User: How does a nanobody grip a mostly helical surface where greasy methionine, leucine and phenylalanine side chains lie among charged ones? The target is PRELI domain-containing protein 2-like isoform X1 from Lineus longissimus.

Target: MVIHIDVKHVFKYPIESVAHAHLNKYIIAKDNFVERIDTHEKKVDGLAGLVYRRRIATCTNVVPYLLRKLNLLNEPNIHLEEESWFYHRRRRLELKSRSLTWSHYALLSEESTFEPCETNTKWTVLRQHGMINIHGIGPLGRLIEMFAEGFLHQGVKRGLNNMEQLLHDHHGVPDSNVPSVNKEDGETHTTTNFHSSGT

Starting nanobody: QVQLQESGGGLVQPGGSLRLSCAASGSTSDIFFEGWYRQVPGKERELVATILYTGRTAFADSARGRFTISRGNAKNTVYLQMNNLKPEDTAVYYCWSFEPFSRNPQTWGQGTQVTVSS

Computed backbone of the complex, before any changes:
């Protein structure tokens, strides 16, 4: 069974702000599902004006509460990989995300593009395609189908709401805090760094 | 935090009916599933019926056709209507809620005894 979602959303903020907000989304915003996010790889191509990142999000594994018969899914966490390409001269952000931990039962993937709105270059258009491919669950198929449909739609909604909240907070009050995955000691400010969500 | 309170259990003859209620209080806006599990002593809890926030429902094979699950008009109460009850339905019935985006994704009620005997 394959479930798809296609989303278009306009953020009334320039792409530089939106890209920054995305990078910090799960560091600053309170999201109990994403426990931590780590940058595993960063590459900068100055000639292309490209910043590439590969991040791993560690998320709460909620499947055991739903599917008690699948012992292979008893790990306390799931892992999602996000790759990002920020072309700062072209003013384009591309994201690809995928699940790492459910390969025998489900594959989650997401692709997103952010680019300036054609009618107002101070605004950013997000186009997002999400997919969950579910197989091999047997008599629990209906329960898993119901969960996956709801999870995909609400996950997208939560991601958009978190982005809008972060953008609003950043523009309303100058952010003197620098979010950090590495703790910031001895400073007057506390900041959160980079998020990945595959949103 | 969600809190759950069951009611409606009791003693009933085979072929009879009971209606269980589960009232949810606290922060209920992120609930995905609500429903019932049941437990016979010495065995694991098993799903009986559940309802998604969209209104879609799922049932264990043992409950399908005999039980129905619904929400009250205020949407803070979920009902399990149990018809044509059998002795094998005797168990403690637990209300259950599931919030996949929460740090603590599930919540249980205290349980209510259902006994089916002649």
């Amino acid at each position: 069974m394959v479930i798809h979602i296609d989303v278009k959303h306009v953020f009334k903020y320039p792409i530089e702000s939106v890209a920054h907000a995305h990078l910090n989304k799960y560091i600053i915003a309170k999201d109990n599902f994403v426990e931590r996010i780590d940058t595993h790889e960063k590459k900068v191509d100055g000639l292309a004006g490209l910043v590439y990142r590969r991040r791993i999000a560690t998320c709460t594994n909620v499947v055991p509460y739903l599917l008690r018969k699948l012992n292979l899914l008893n790990e306390p966490n799931i892992h999602l990989e996000e790759e990002s390409w920020f072309y700062h001269r072209r003013r384009r952000l591309e994201l690809k995300s995928r699940s790492l931990t459910w390969s025998h039962y489900a594959l989650l993937s997401e692709e997103s593009t952010f680019e300036p709105c054609e009618t107002n270059t101070k605004w950013t258009v997000l186009r997002q395609h999400g997919m969950i491919n579910i197989h091999g669950i047997g008599p629990l198929g209906r329960l898993i189908e119901m969960f996956a449909e709801g999870f995909l739609h609400q996950g997208v909604k939560r991601g958009l709401n978190n982005m809008e909240q972060l953008l609003h907070d950043h523009h309303g009050v100058p952010d003197s805090n620098v979010p950090s995955v590495n703790k910031e000691d001895g400073e007057t400010h506390t900041t959160t760094n980079f998020h990945s969500s595959g949103t | 935090q969600v809190q759950l309170q069951e009611s409606g259990g009791g003693l009933v003859q085979p072929g009879g009916s009971l209606r269980l209620s589960c009232a949810a209080s606290g922060s209920t806006s992120d609930i995905f599933f609500e429903g019932w599990y049941r437990q016979v002593p010495g065995k694991e809890r098993e799903l009986v019926a559940t309802i998604l926030y969209t209104g879609r429902t799922a049932f264990a094979d043992s409950a399908r056709g005999r039980f129905t699950i619904s929400r009250g008009n205020a949407k803070n109460t979920v009902y399990l209507q149990m018809n044509n009850l059998k002795p094998e339905d005797t168990a403690v019935y637990y209300c259950w809620s599931f919030e996949p985006f929460s740090r603590n994704p599930q919540t249980w009620g205290q349980g209510t005894q259902v006994t089916v005997s002649s």

Reply: It has to cover the nonpolar surface while leaving the charges access to water or a partner. All structures and binding effects here are predictions, not measurements. Numbering runs sequentially along each chain, without an antibody scheme. Mutations are in the binder, and the residues they touch are the target's.

User: What does F98→S + P100→A + R103→K do in CDR3?

Reply: F98 lies against target V62, Y65, L66 and F147, P100 against F147 and F151, and R103 against N32. This mutant ranks far lower than the start, with no reliable placement on the target. Shrinking two nonpolar side chains probably strips away useful packing.

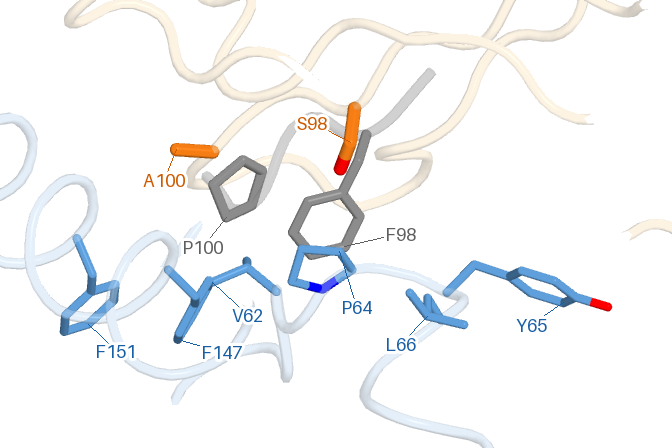
F98→S and P100→A near target V62, Y65, L66, F147 and F151, with old side chains gray, new ones orange and target residues blue. These views use one predicted model apiece and draw its polar contacts as dashes; the description keeps to bonds found in a majority of the models.

User: And L52→M + R56→L + P105→V + Q106→W?

Reply: In CDR2, L52 and R56 touch target M146, and R56 forms salt bridges with E145 and E149. P105 meets V62 and Y65, while Q106 meets Y65 and hydrogen-bonds to R68. The modelled interaction gets much weaker, and the pose is uncertain. Losing the salt bridges may contribute.

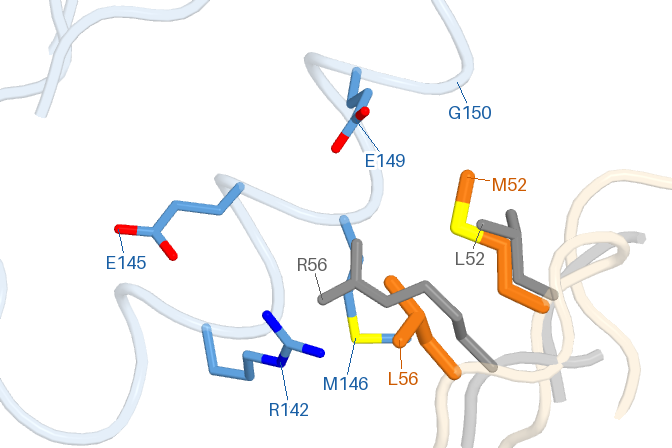
R56→L and L52→M beside target R142, E145, M146 and E149.

User: What about Y53→L + F101→Y + Q106→A?

Reply: Y53 hydrogen-bonds to target Q154, and Q106 to R68. F101 nestles among the target's F33, F151, Q154, G155 and R158. The result is a far poorer predicted binder. No dependable structure shows why, but two hydrogen-bonding groups disappear and a hydroxyl must find room.

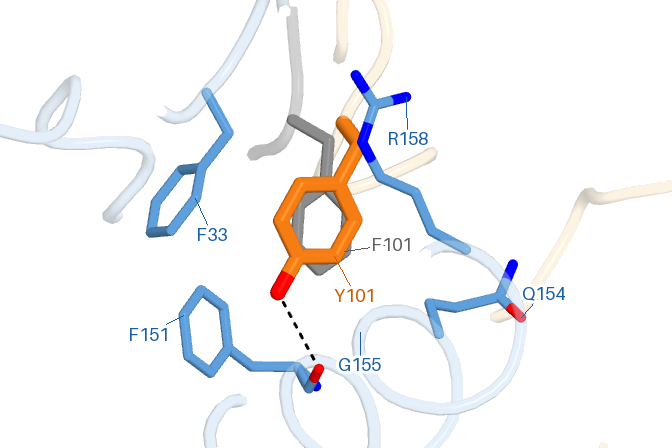
F101→Y among target F33, F151, Q154, G155 and R158.

User: How does L52→M fare alone?

Reply: L52 rests on target M146. The mutant is expected to be a stronger binder and becomes the incumbent, the design that further mutations build on and are compared with. M52 touches the same residue, so its flexible chain may simply fit more comfortably.

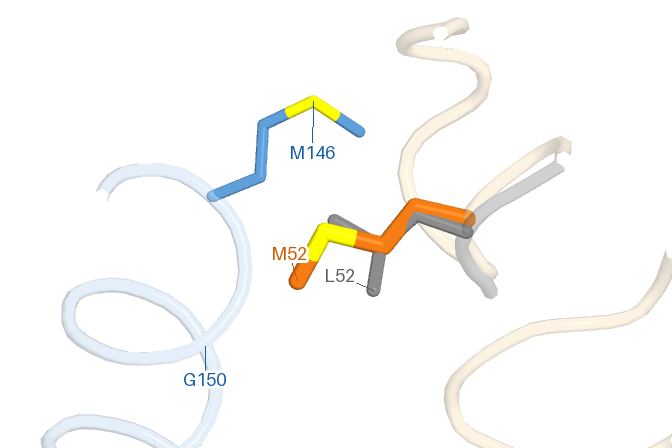
L52→M beside target M146 and G150.

User: What happens with Y53→H + F98→G + F101→Y?

Reply: Y53 hydrogen-bonds to target Q154, F98 covers V62, Y65, L66 and F147, and F101 meets F151, Q154, G155 and R158. This ranks far lower and cannot be placed reliably. Deleting the F98 ring is a plausible cause, though the other mutations could share the blame.

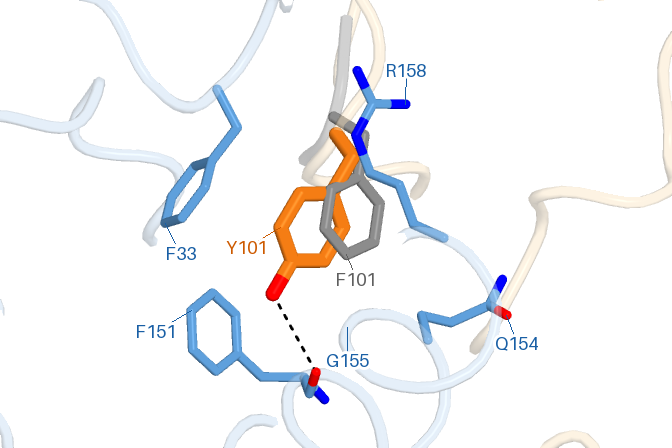
F101→Y near target F33, F151, Q154 and R158.

User: And T54→S + A58→F + S102→A?

Reply: T54 has no consistent partner, A58 touches target M146, and S102 grazes N32. Predicted binding is about unchanged, so the incumbent stays. F58 spreads over L140, R142, L143 and M146, but binder T57 loses its backbone hydrogen bond to R142, perhaps cancelling the gain.

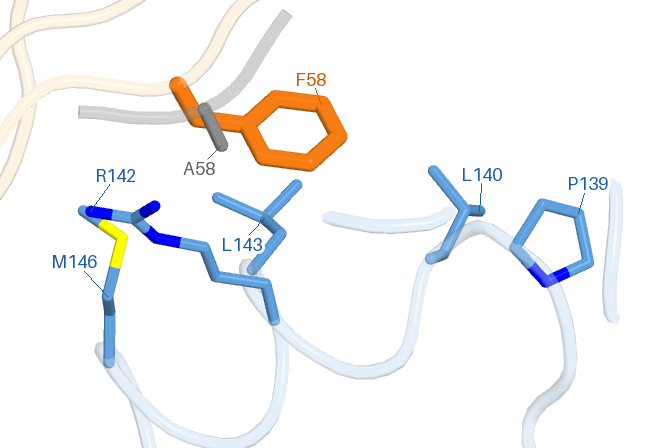
A58→F beside target L140, R142, L143 and M146.

User: How about F33→I + Y53→L + R56→M + R103→L?

Reply: The binder's F33, in CDR1, contacts target L66, L143, M146 and F147. Y53 hydrogen-bonds to Q154, R56 pairs with E149, and R103 touches N32. A much weaker binder is expected, with no trustworthy pose. These nonpolar replacements cannot supply that hydrogen bond or salt bridge, which may matter.

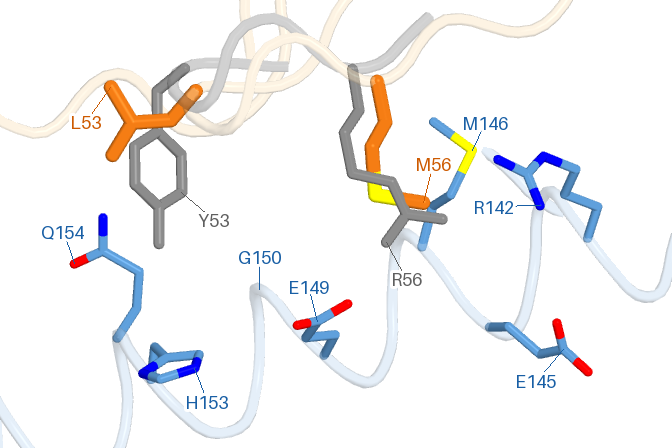
R56→M and Y53→L near target E145, M146, E149, H153 and Q154.

User: What does F32→I + A58→F + R103→S do?

Reply: F32, in CDR1, lies on target F147, G150, F151 and Q154, A58 on M146, and R103 on N32. The modelled interaction gets stronger, and all three mutations join the incumbent. I32 keeps G150 and Q154, F58 adds R142 and L143, and S103 only brushes N32. Binder S29 gains a backbone hydrogen bond, and D30 a salt bridge, to target K157. Meanwhile Y53 moves from Q154 to H153, and F98 leaves Y65 and L66. The binder seems to settle differently along the helix, though no single mutation can be credited.

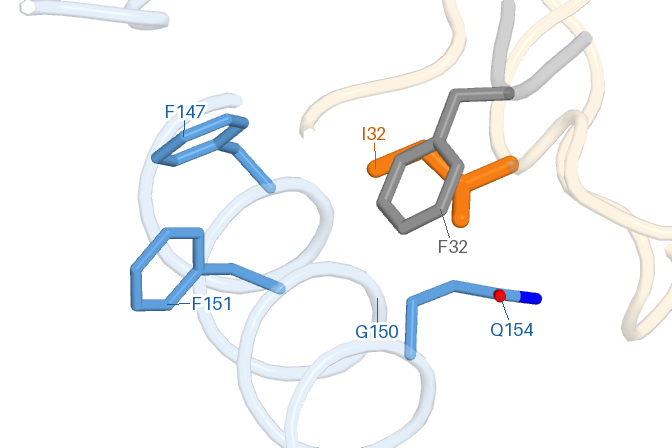
F32→I against target F147, G150, F151 and Q154.

User: And S29→F + M52→S + Y53→F + Q106→E?

Reply: S29 has its backbone bond to target K157, M52 touches M146 and E149, Y53 meets H153, and Q106 grazes Y65. The mutant ranks about level and is not kept. F29 adds a backbone bond to Q154, S52 retains M146, and F53 contacts E149, G150, H153 and F194. The tyrosine hydroxyl appears dispensable in this combination.

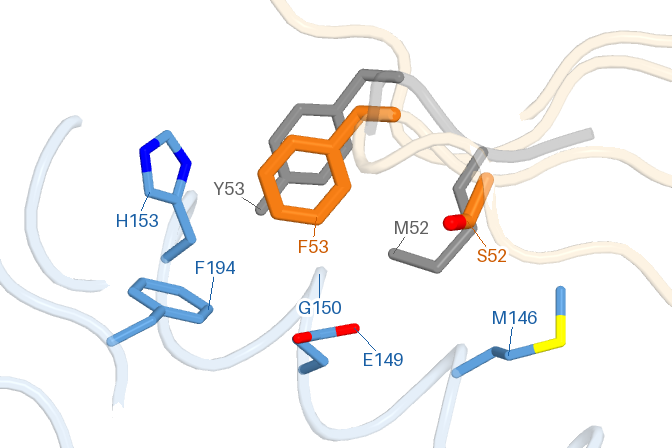
Y53→F and M52→S near target M146, E149, H153 and F194.

User: What about S102→A by itself?

Reply: S102 hardly reaches target N32. The modelled interaction holds steady, and the incumbent stays. Alanine makes the same marginal contact, suggesting that the hydroxyl contributes little.

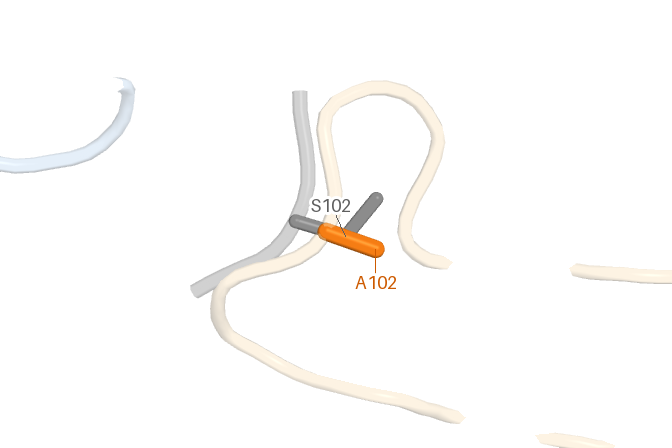
S102→A, with no target residue close enough to draw.

User: How does S29→G + Y53→E + F98→P fare?

Reply: S29 bonds to target K157, Y53 leans on H153, and F98 now covers V63, P64 and F147. This is a much poorer predicted binder. G29 scarcely meets K157, E53 has no stable partner, and P98 keeps only F147. Losing two aromatic rings probably outweighs the packing gained elsewhere, on target L66 and F151.

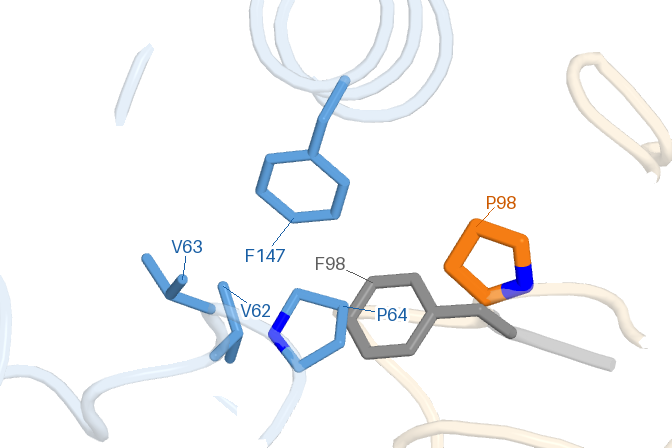
F98→P beside target V62, V63, P64 and F147.

User: What happens with F33→L + M52→S + P105→R + Q106→E?

Reply: Binder F33 sits on target L143, M146 and F147, and M52 on M146 and E149. P105 lacks a steady contact, and Q106 grazes Y65. The mutant ranks higher and becomes the incumbent. L33 keeps M146 and F147, S52 keeps M146, and binder T50 now reaches L143. R105 lies against V62, while E106 hydrogen-bonds to the Y65 backbone. The new CDR3 contacts may help, but their effect is not isolated.

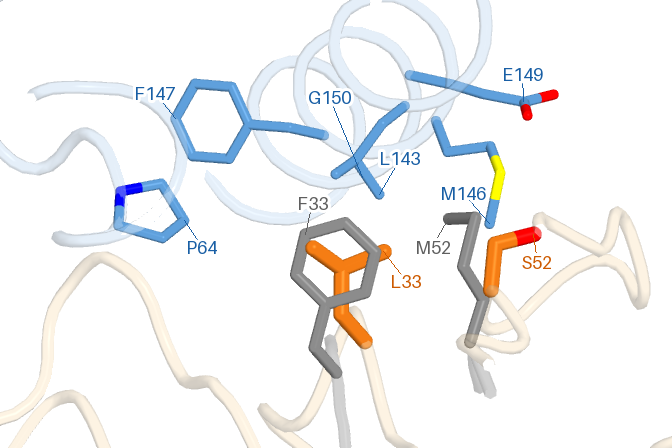
F33→L and M52→S near target L143, M146, F147 and E149.

User: And L33→V?

Reply: L33 touches target M146 and F147. The modelled interaction gets weaker, so leucine stays. Valine reaches both residues, but binder T50 loses L143 and R56 loses M146. The shorter side chain, branched close to the backbone, may disturb how its neighbours pack.

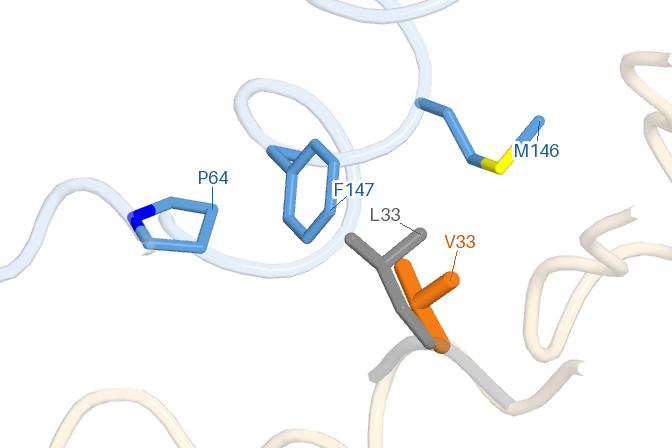
L33→V beside target P64, M146 and F147.

User: What does Y53→L + S103→K + R105→D do?

Reply: Y53 spans target E149, G150 and H153, S103 brushes N32, and R105 touches V62. The mutant is expected to be a weaker binder. K103 contacts N32, but L53 keeps only H153 and D105 finds no lasting partner. Reduced coverage at both positions is a likely reason.

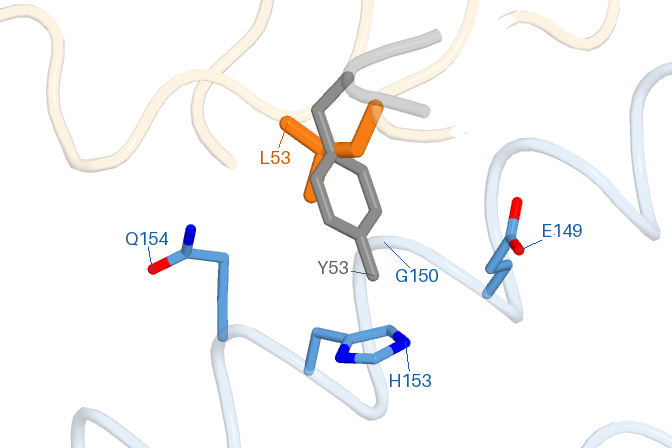
Y53→L near target E149, G150, H153 and Q154.

User: How about D30→N + F98→D + P100→R + F101→L?

Reply: D30 pairs with target K157, F98 covers P64 and F147, and P100 skims V62, F151 and Q154. F101 sits among the target's F33, F151, Q154, G155 and R158. This ranks far lower, without a credible bound arrangement. Placing charges against nonpolar surface while removing two rings and a salt bridge is probably too costly.

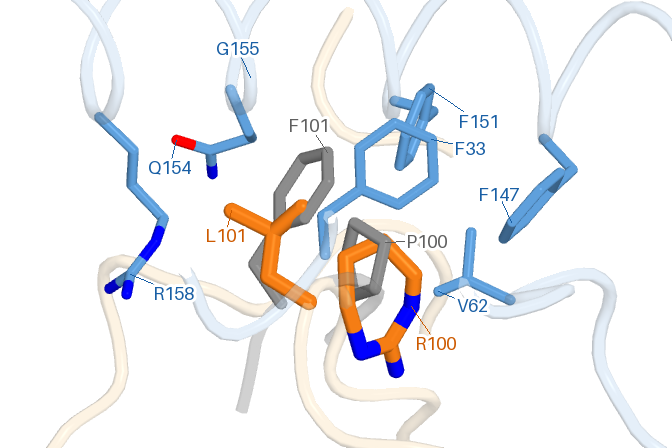
F101→L and P100→R near target F33, V62, F151, Q154 and R158.

User: Which design comes out best overall?

Reply: The incumbent carrying F32→I + F33→L + L52→S + A58→F + R103→S + P105→R + Q106→E is a far better predicted binder than the start, and its interface is modelled with confidence.

Its sequence: QVQLQESGGGLVQPGGSLRLSCAASGSTSDIILEGWYRQVPGKERELVATISYTGRTFFADSARGRFTISRGNAKNTVYLQMNNLKPEDTAVYYCWSFEPFSSNRETWGQGTQVTVSS

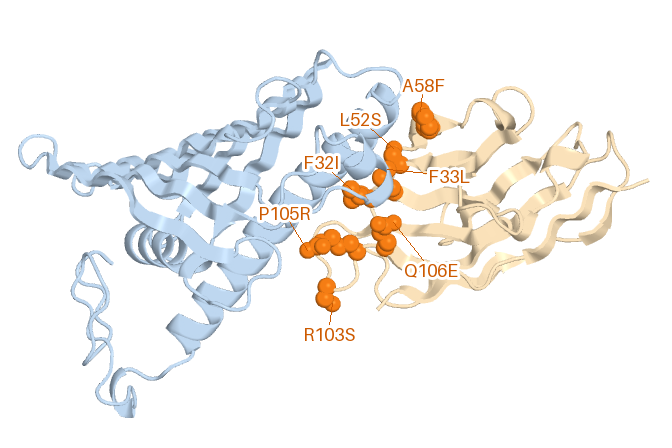
The whole final complex, with the target pale blue, the binder pale orange and side chains that differ from the start as orange spheres.

User: So what does this target want from a binder?

Reply: The predictions favor nonpolar cover along the target helix from L143 to Q154, supplied by binder I32, L33 and F58, with aromatic rings at 53, 98 and 101. Fit seems to count more than bulk: leucine outranks valine at 33, and serine is tolerated at 52. Around that core, the favored design pairs binder D30 with target K157 and R56 with E145, and makes hydrogen bonds from S29, T54, T57 and E106.

They argue against removing those rings, making R56 nonpolar, or putting charges at 98 and 100. Those warnings come from combined mutations, so each is less certain than the preference for leucine over valine at 33.